# Antibody Fv designs against a lichenan-specific PTS IIA component

The target was the lichenan oligosaccharide-specific IIA component (Lac family) of a sugar phosphotransferase system (PTS) from Bacillaceae. The binding site lay across helices that mixed hydrophobic, polar and charged side chains.

Target sequence: MGLSRGEQMETAEQLAFQLILHSGNGRSLAMEALLLAKEKKWDEAEQKLEEANQELIEAHSIQAGLLTNEAKGEKVSISLLFIHAQDHLMNAITVKELCEEILQLWKHLGEVSSS

Starting Fv: VH: EVQLVQSGAEVKKPGESLKISCKGSGYLFTAPWIGWVRQMPGKGLEWMGIIFLDDSFTRYSPSFQGQVTISADKSITTAYLQWSSLKASDTAMYYCARLRVTGKKAELYWGQGTLVTVSS VL: DIVMTQTPLSSPVTLGQPASISCRSSQSLLSNNGYNPLSWLQQRPGQPPRLLIYKASNRASGVPDRFSGSGAGTDFTLKISRVEAEDVGVYYCMQDLLFPYTFGGGTKVEIK

Here is the predicted structure of the unmutated complex.
Amino acid sequence: MGLSRGEQMETAEQLAFQLILHSGNGRSLAMEALLLAKEKKWDEAEQKLEEANQELIEAHSIQAGLLTNEAKGEKVSISLLFIHAQDHLMNAITVKELCEEILQLWKHLGEVSSS
Amino acid sequence: EVQLVQSGAEVKKPGESLKISCKGSGYLFTAPWIGWVRQMPGKGLEWMGIIFLDDSFTRYSPSFQGQVTISADKSITTAYLQWSSLKASDTAMYYCARLRVTGKKAELYWGQGTLVTVSS
Amino acid sequence: DIVMTQTPLSSPVTLGQPASISCRSSQSLLSNNGYNPLSWLQQRPGQPPRLLIYKASNRASGVPDRFSGSGAGTDFTLKISRVEAEDVGVYYCMQDLLFPYTFGGGTKVEIK
Repeated sequence: MGLSRGEQMETAEQLAFQLILHSGNGRSLAMEALLLAKEKKWDEAEQKLEEANQELIEAHSIQAGLLTNEAKGEKVSISLLFIHAQDHLMNAITVKELCEEILQLWKHLGEVSSS
Repeated sequence: EVQLVQSGAEVKKPGESLKISCKGSGYLFTAPWIGWVRQMPGKGLEWMGIIFLDDSFTRYSPSFQGQVTISADKSITTAYLQWSSLKASDTAMYYCARLRVTGKKAELYWGQGTLVTVSS
Repeated sequence: DIVMTQTPLSSPVTLGQPASISCRSSQSLLSNNGYNPLSWLQQRPGQPPRLLIYKASNRASGVPDRFSGSGAGTDFTLKISRVEAEDVGVYYCMQDLLFPYTFGGGTKVEIK
């Protein structure tokens, strides 16, 4: 019913790599939004956060597909690479959420300074 | 502006060690990863490995596993490529590079290259 | 590792005429998200490589529209609609689906 052992490893490796890449993109875009916010480039910072969100949506869709297959009884081989990929995703989500709050804080401080 | 600035050219003898560097200027430590690419004289390009600067997670291309060490110091946004014992066949141009491809964008940054010459 | 095969190895072209470079991968590059992580790079003499095309058909920022990419799966093409003197160099395809990323062997474009 499921993929062969070789096909499962290739599929799992591809998914893990894509998860790491989309998560890394999301995290790096969120941190770049903070850099732009330090320069008071608010619109550009918010654009970067939206780009970060889109990358994390892609990462989340990969994870959601795996959960759907597992509910159908299809197993995906778990590797250390895949566990590491999950760590990247969770860290990237946390960083992005914190960057959103920090952006709002700096916008508020910038508004008070100019008024 | 993002720049990758590499250490200078090296002339070495077989058996000597070497560590070359790639410093990201204009970066915070936000870059997801930095990689190393070899170009042997008159030849094409080959990825050697990558390192994620946040946690030093490292992946090597199979032909380079055990042949070199990739490391980083994220406090100075610098990646390293290191040989414990150089061979004449290590004579090549070495680039550091960073690629980020998202929905509508791609960013690819290269260092200027470090020429390593290994001869007796 | 995914093997990338480029043809031709050398492409002498009359100035102002088109050039076409083919790249074939040893396995499909179609990702689970429906795109092809295939890039085209240009390396001018004495310079590091430069990104021209990403995801098979997207032109990178600052790249002239005379460069275009097409293809999917295992077969990809870079076209230069009218070769200019500044286009002399070596062109590489590169897959970024799975590490290690791999390059084609390169195609030297030169003016005849």

All structures and binding effects described here were computational predictions, with no experimental measurements behind them. HC and LC mark the antibody's heavy and light chains, and residues with no chain named belong to the target. Numbering is sequential along each chain.

In the starting model, CDR-H2 and CDR-L3 covered hydrophobic target residues including F17, I20 and L81. Basic side chains of CDR-H3 paired with E32 and E51.

## Design 1: HC L28F and LC F99L

HC L28F in CDR-H1 and LC F99L in CDR-L3 left predicted affinity about the same. HC L28 had only grazed target L35, and phenylalanine found no lasting partner. Leucine at LC 99 still lay against F17, suggesting that this contact did not require an aromatic ring. The starting Fv was retained.

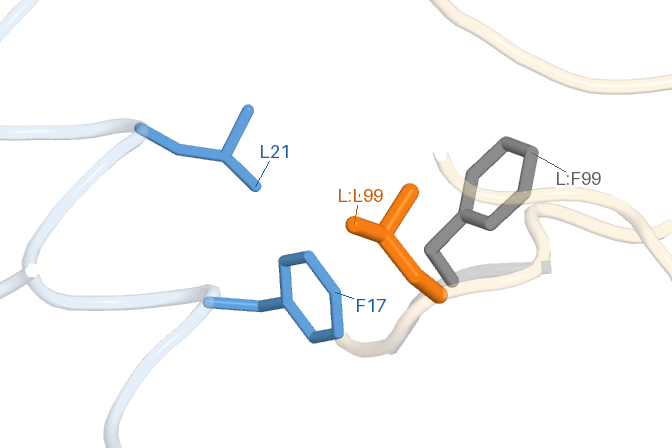
LC F99L is shown near target F17 and L21, with the old side chain gray, the new one orange and target residues blue. Each close-up shows one of several predicted models, with close polar atoms joined by dashes; the text counts only contacts that most of the models share.

## Design 2: HC T30Q, HC V101H and LC F99V

Combining HC T30Q (CDR-H1), HC V101H (CDR-H3) and LC F99V was expected to reduce affinity relative to the start. The antibody shifted, and HC 30 traded M31 for S28 and E32. HC 101 lost its backbone hydrogen bond to N25, while valine at LC 99, perhaps too short, no longer reached F17. Any of these could have contributed, and none of the changes was kept.

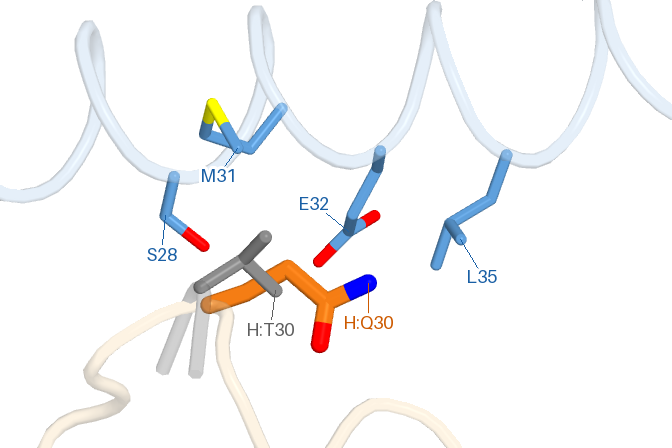
HC T30Q is shown with target S28, M31, E32 and L35.

## Design 3: LC A60F

LC A60F, in CDR-L2, was superior to the start by the score and became the best design so far. Neither alanine nor phenylalanine engaged the target. Elsewhere, HC Y27 gained a hydrogen bond to the L35 backbone and contact with E39, and HC L28 reached L36. Any effect was presumably indirect, since local contacts did not explain it.

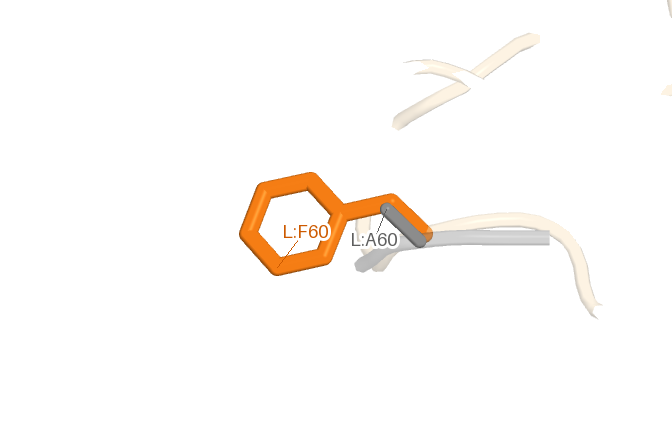
LC A60F is shown with no target residue near enough to draw.

## Design 4: HC Y27K, HC T30K and HC T102Y

With HC Y27K and HC T30K in CDR-H1 and HC T102Y in CDR-H3, the design was comparable to design 3 by the score and was not kept. The new tyrosine preserved contact with E55, extended to L29 and E51, and hydrogen-bonded to K48. The lysines, however, gave up hydrogen bonds to L35, S28 and E32. Gains in one loop may have offset losses in the other.

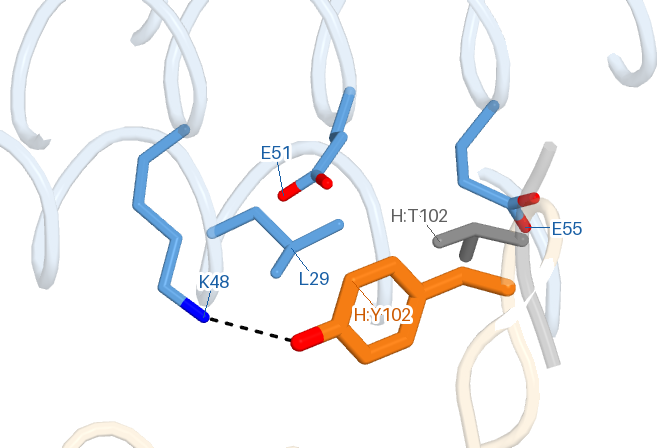
HC T102Y is shown with target L29, K48, E51 and E55.

## Design 5: HC P32E, HC R100Y and LC S28E

HC P32E (CDR-H1), HC R100Y (CDR-H3) and LC S28E (CDR-L1) were together far inferior to design 3 by the score and were dropped. The variant could not be placed reliably, so its contacts were unknown. Previously, HC P32 had rested against G24 and S28, and HC R100 had formed a hydrogen bond to S28 and a salt bridge to target E32. Removing that positive charge while adding acids near an acidic surface was a plausible cause, but no change was tested alone.

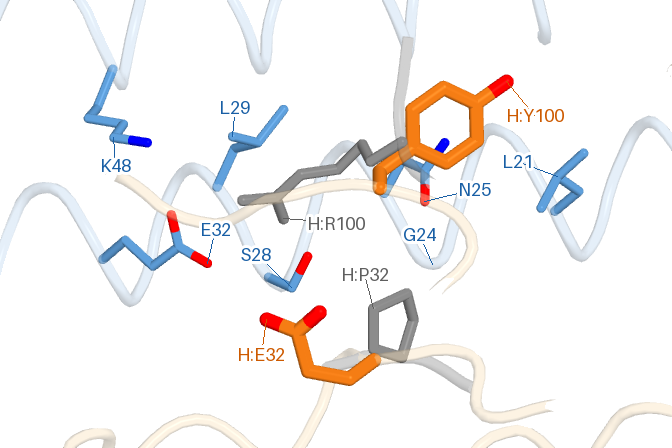
HC R100Y and HC P32E are overlaid on the earlier pose, near target G24, S28, E32 and K48.

## Design 6: HC P32Y

Little difference in affinity was predicted for HC P32Y, so design 3 remained the best design so far. The tyrosine contacted S28 and hydrogen-bonded to target E32, and a shift brought HC W33 against F17 and I20. HC Y27 and HC L28 lost their hold on L35, possibly cancelling those gains.

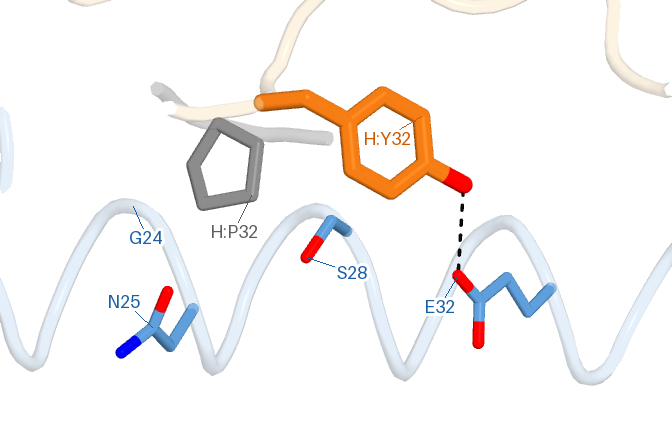
HC P32Y is shown with target G24, N25, S28 and E32.

## Design 7: HC Y27V, HC L28V and LC S28R

HC Y27V, HC L28V and LC S28R roughly matched design 3 by the score and were not carried forward. The short valines only brushed L35, and LC 28 stayed clear of the target. CDR-H3 gained backbone hydrogen bonds to N25 and E55 but lost a salt bridge to E51. The CDR-H1 contacts around L35 thus appeared dispensable or replaceable.

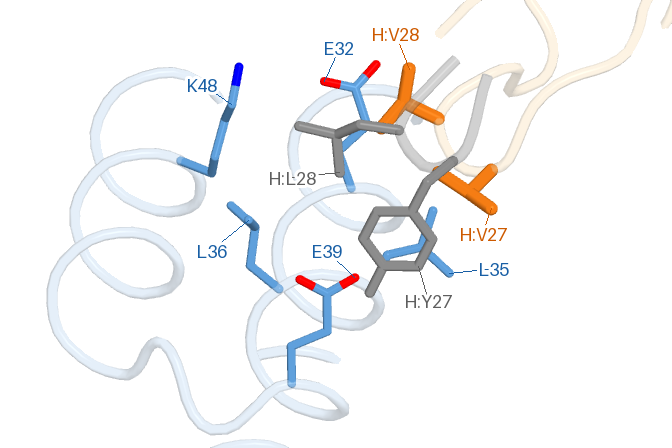
HC Y27V and HC L28V are shown with target E32, L35, L36 and E39.

## Design 8: HC G103I and HC L108I

The CDR-H3 changes HC G103I and HC L108I were expected to enhance affinity over design 3, and both were kept. Where glycine had made no stable contact, HC I103 lay against E55 and E58 and formed a backbone hydrogen bond to E55. Glutamate has a nonpolar stem that can accommodate such packing. HC 108 remained outside the interface. The antibody also moved, bringing HC W33 onto F17 and I20 and releasing L36 and E39.

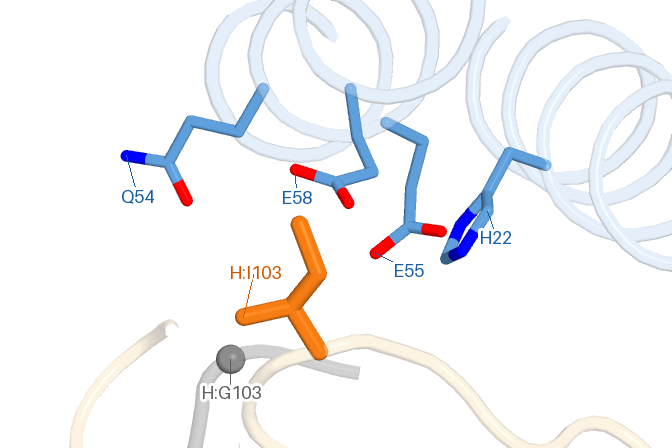
HC G103I is shown with target H22, Q54, E55 and E58.

## Design 9: HC I103G

The reversion HC I103G was inferior to design 8 by the score. Glycine preserved the backbone hydrogen bond to E55 but lost the packing against E55 and E58. Because HC I108 was still present, this isolated a benefit of HC I103, probably from its side-chain contact. The isoleucine stayed.

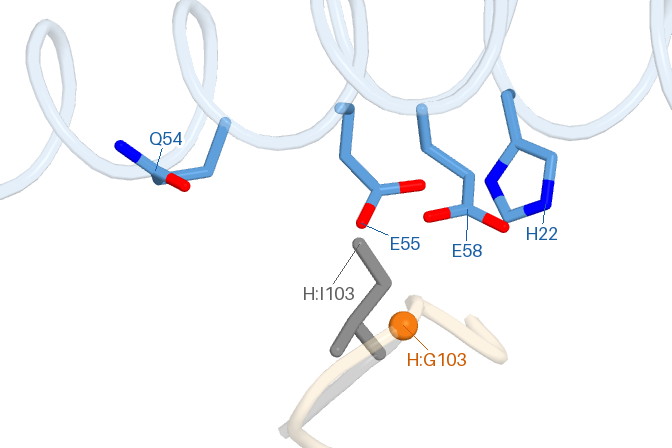
HC I103G is shown with target H22, Q54, E55 and E58.

## Design 10: HC Y27F, HC T58H and HC R59A

Predicted affinity stayed near that of design 8 when HC Y27F was combined with the CDR-H2 changes HC T58H and HC R59A. HC 27 lost its hydrogen bond to E32 and contact with L35, HC 58 its marginal contact with E13, and HC 59 its packing against E13 and F17. The contacts did not explain why these losses cost so little. Design 8 was retained.

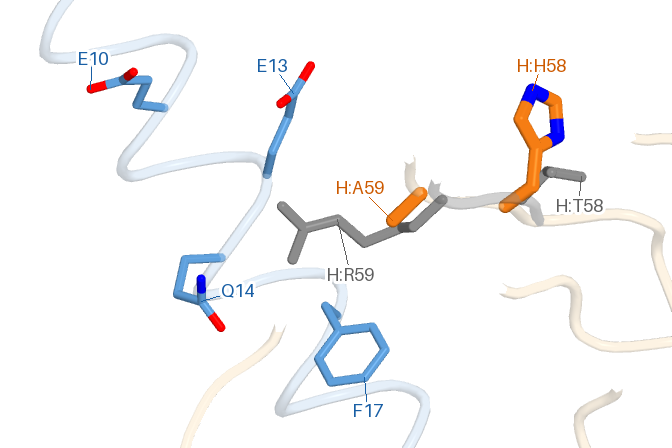
HC R59A and HC T58H are shown with target E10, E13, Q14 and F17.

## Design 11: HC A31N

HC A31N, in CDR-H1, was about level with design 8 by the score and was not adopted. Alanine had sat against G24, whereas asparagine only skimmed R27 and S28. Salt bridges from HC D54 to R27 and HC K105 to E51 also disappeared, suggesting that they contributed little.

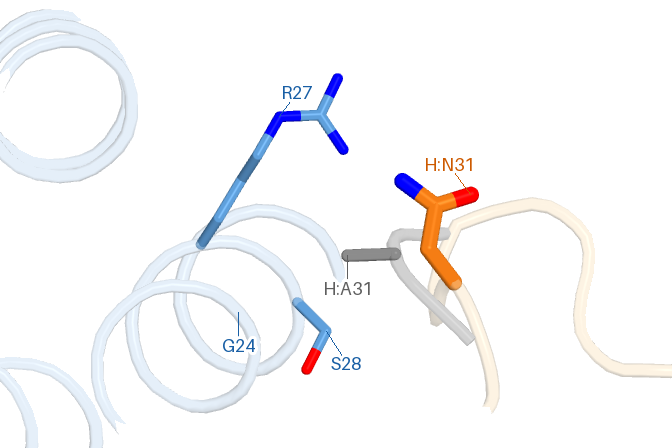
HC A31N is shown with target G24, R27 and S28.

## Design 12: HC A31L, HC P32G and LC P37Y

HC A31L, HC P32G and the CDR-L1 change LC P37Y were jointly superior to design 8 by the score, giving the best design so far. Leucine settled against R27 and S28, while neither HC 32 nor LC 37 had a lasting target contact before or after. HC I103 exchanged E58 for Q54, and HC K104 met E51. The leucine's nonpolar reach was one possible explanation, but indirect effects of the other changes could not be excluded.

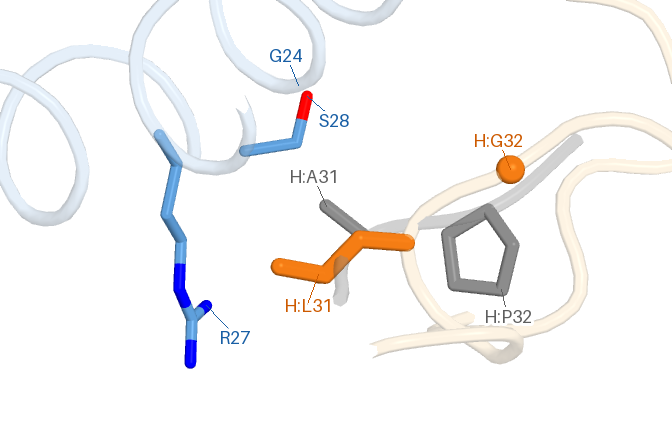
HC A31L and HC P32G are shown with target G24, R27 and S28.

## Design 13: HC I50V

HC I50V, in CDR-H2, was expected to leave affinity essentially unchanged, and design 12 stood. The shorter side chain loosened contact with F17. Other residues, including HC W33 and HC F57, also covered that ring, which may explain the tolerance.

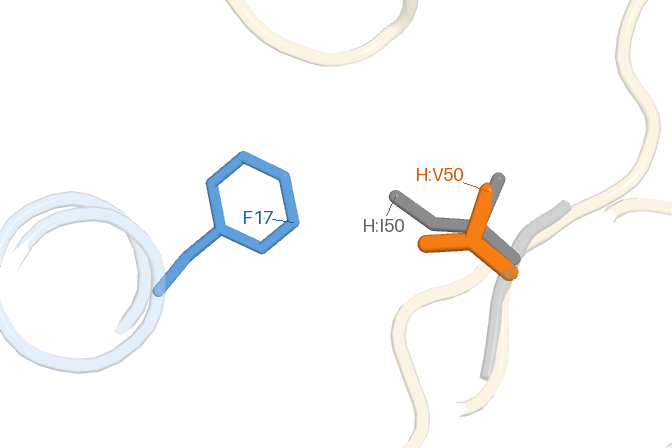
HC I50V is shown with target F17.

## Design 14: HC F57N, LC L97F and LC Y101N

HC F57N in CDR-H2, with LC L97F and LC Y101N in CDR-L3, was expected to reduce affinity relative to design 12, and the set was discarded. HC F57 had covered A16, F17, I20 and L81, but the small, polar asparagine scarcely reached I20 and L81, and the antibody shifted. The LC positions lost only faint contacts with Q18 and F17. Losing the HC ring was therefore the likeliest cause, though it was not isolated.

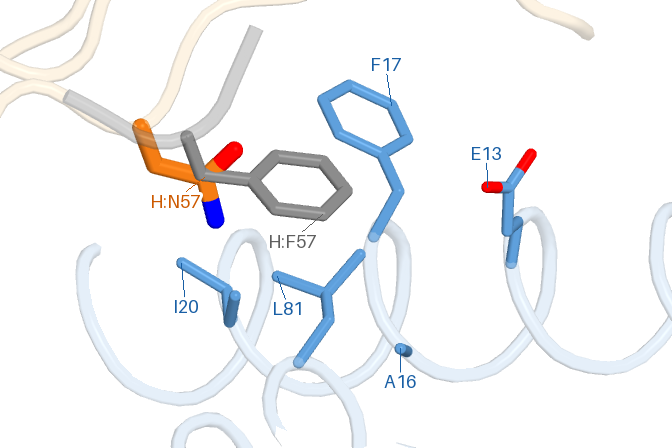
HC F57N is shown with target A16, F17, I20 and L81.

## Design 15: HC D55Q

By the score, HC D55Q in CDR-H2 was inferior to design 12, and it was not kept. Aspartate had hydrogen-bonded to H84 and H88, whereas glutamine merely rested against H88. A short carboxylate probably suited these histidines better than a longer, neutral amide.

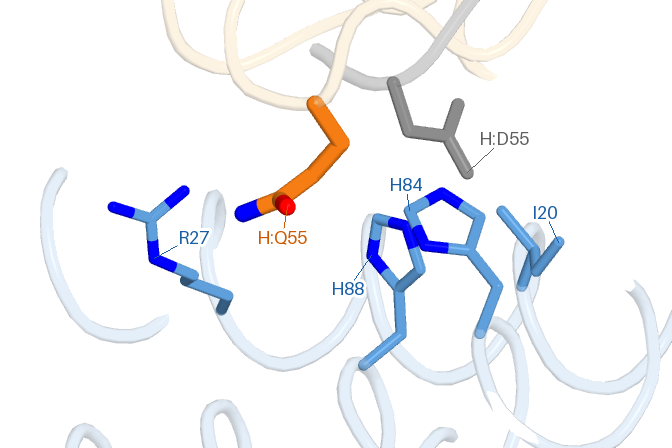
HC D55Q is shown with target I20, R27, H84 and H88.

## The final design and what the predictions favored

Design 12 was the best overall and far superior to the start by the score. It carried HC A31L, HC P32G, HC G103I, HC L108I, LC P37Y and LC A60F, and its interface was modelled with confidence.

Final Fv: VH: EVQLVQSGAEVKKPGESLKISCKGSGYLFTLGWIGWVRQMPGKGLEWMGIIFLDDSFTRYSPSFQGQVTISADKSITTAYLQWSSLKASDTAMYYCARLRVTIKKAEIYWGQGTLVTVSS VL: DIVMTQTPLSSPVTLGQPASISCRSSQSLLSNNGYNYLSWLQQRPGQPPRLLIYKASNRFSGVPDRFSGSGAGTDFTLKISRVEAEDVGVYYCMQDLLFPYTFGGGTKVEIK

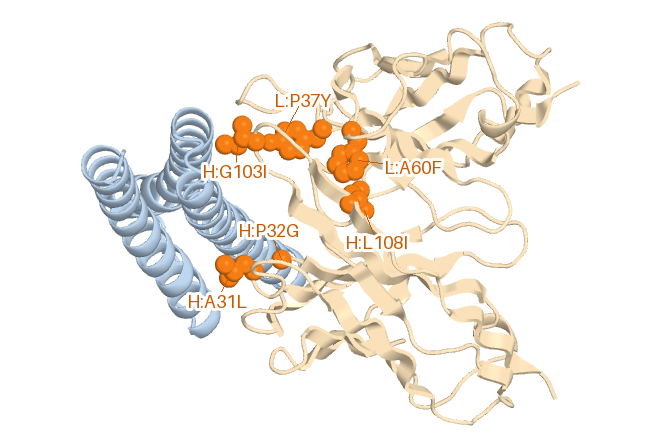
The final complex is shown with the target pale blue, the antibody pale orange and side chains that differ from the start as orange spheres.

The predictions favored an interface carried mostly by HC. Aromatic HC W33, HC F52 and HC F57 covered the hydrophobic patch around target F17 and I20, helped by LC F99. Single changes gave the clearest support for aspartate at HC 55, facing H84 and H88, and isoleucine at HC 103, against E55. Grouped changes gave weaker support for leucine at HC 31, beside R27 and S28, and arginine at HC 100, paired with target E32.

HC 27, 28 and 50 tolerated the replacements tried. The predictions argued against glutamine at HC 55 and glycine at HC 103. They also disfavored combinations that put a small polar residue at HC 57, shortened LC 99 to valine, or removed HC R100 while adding acidic side chains.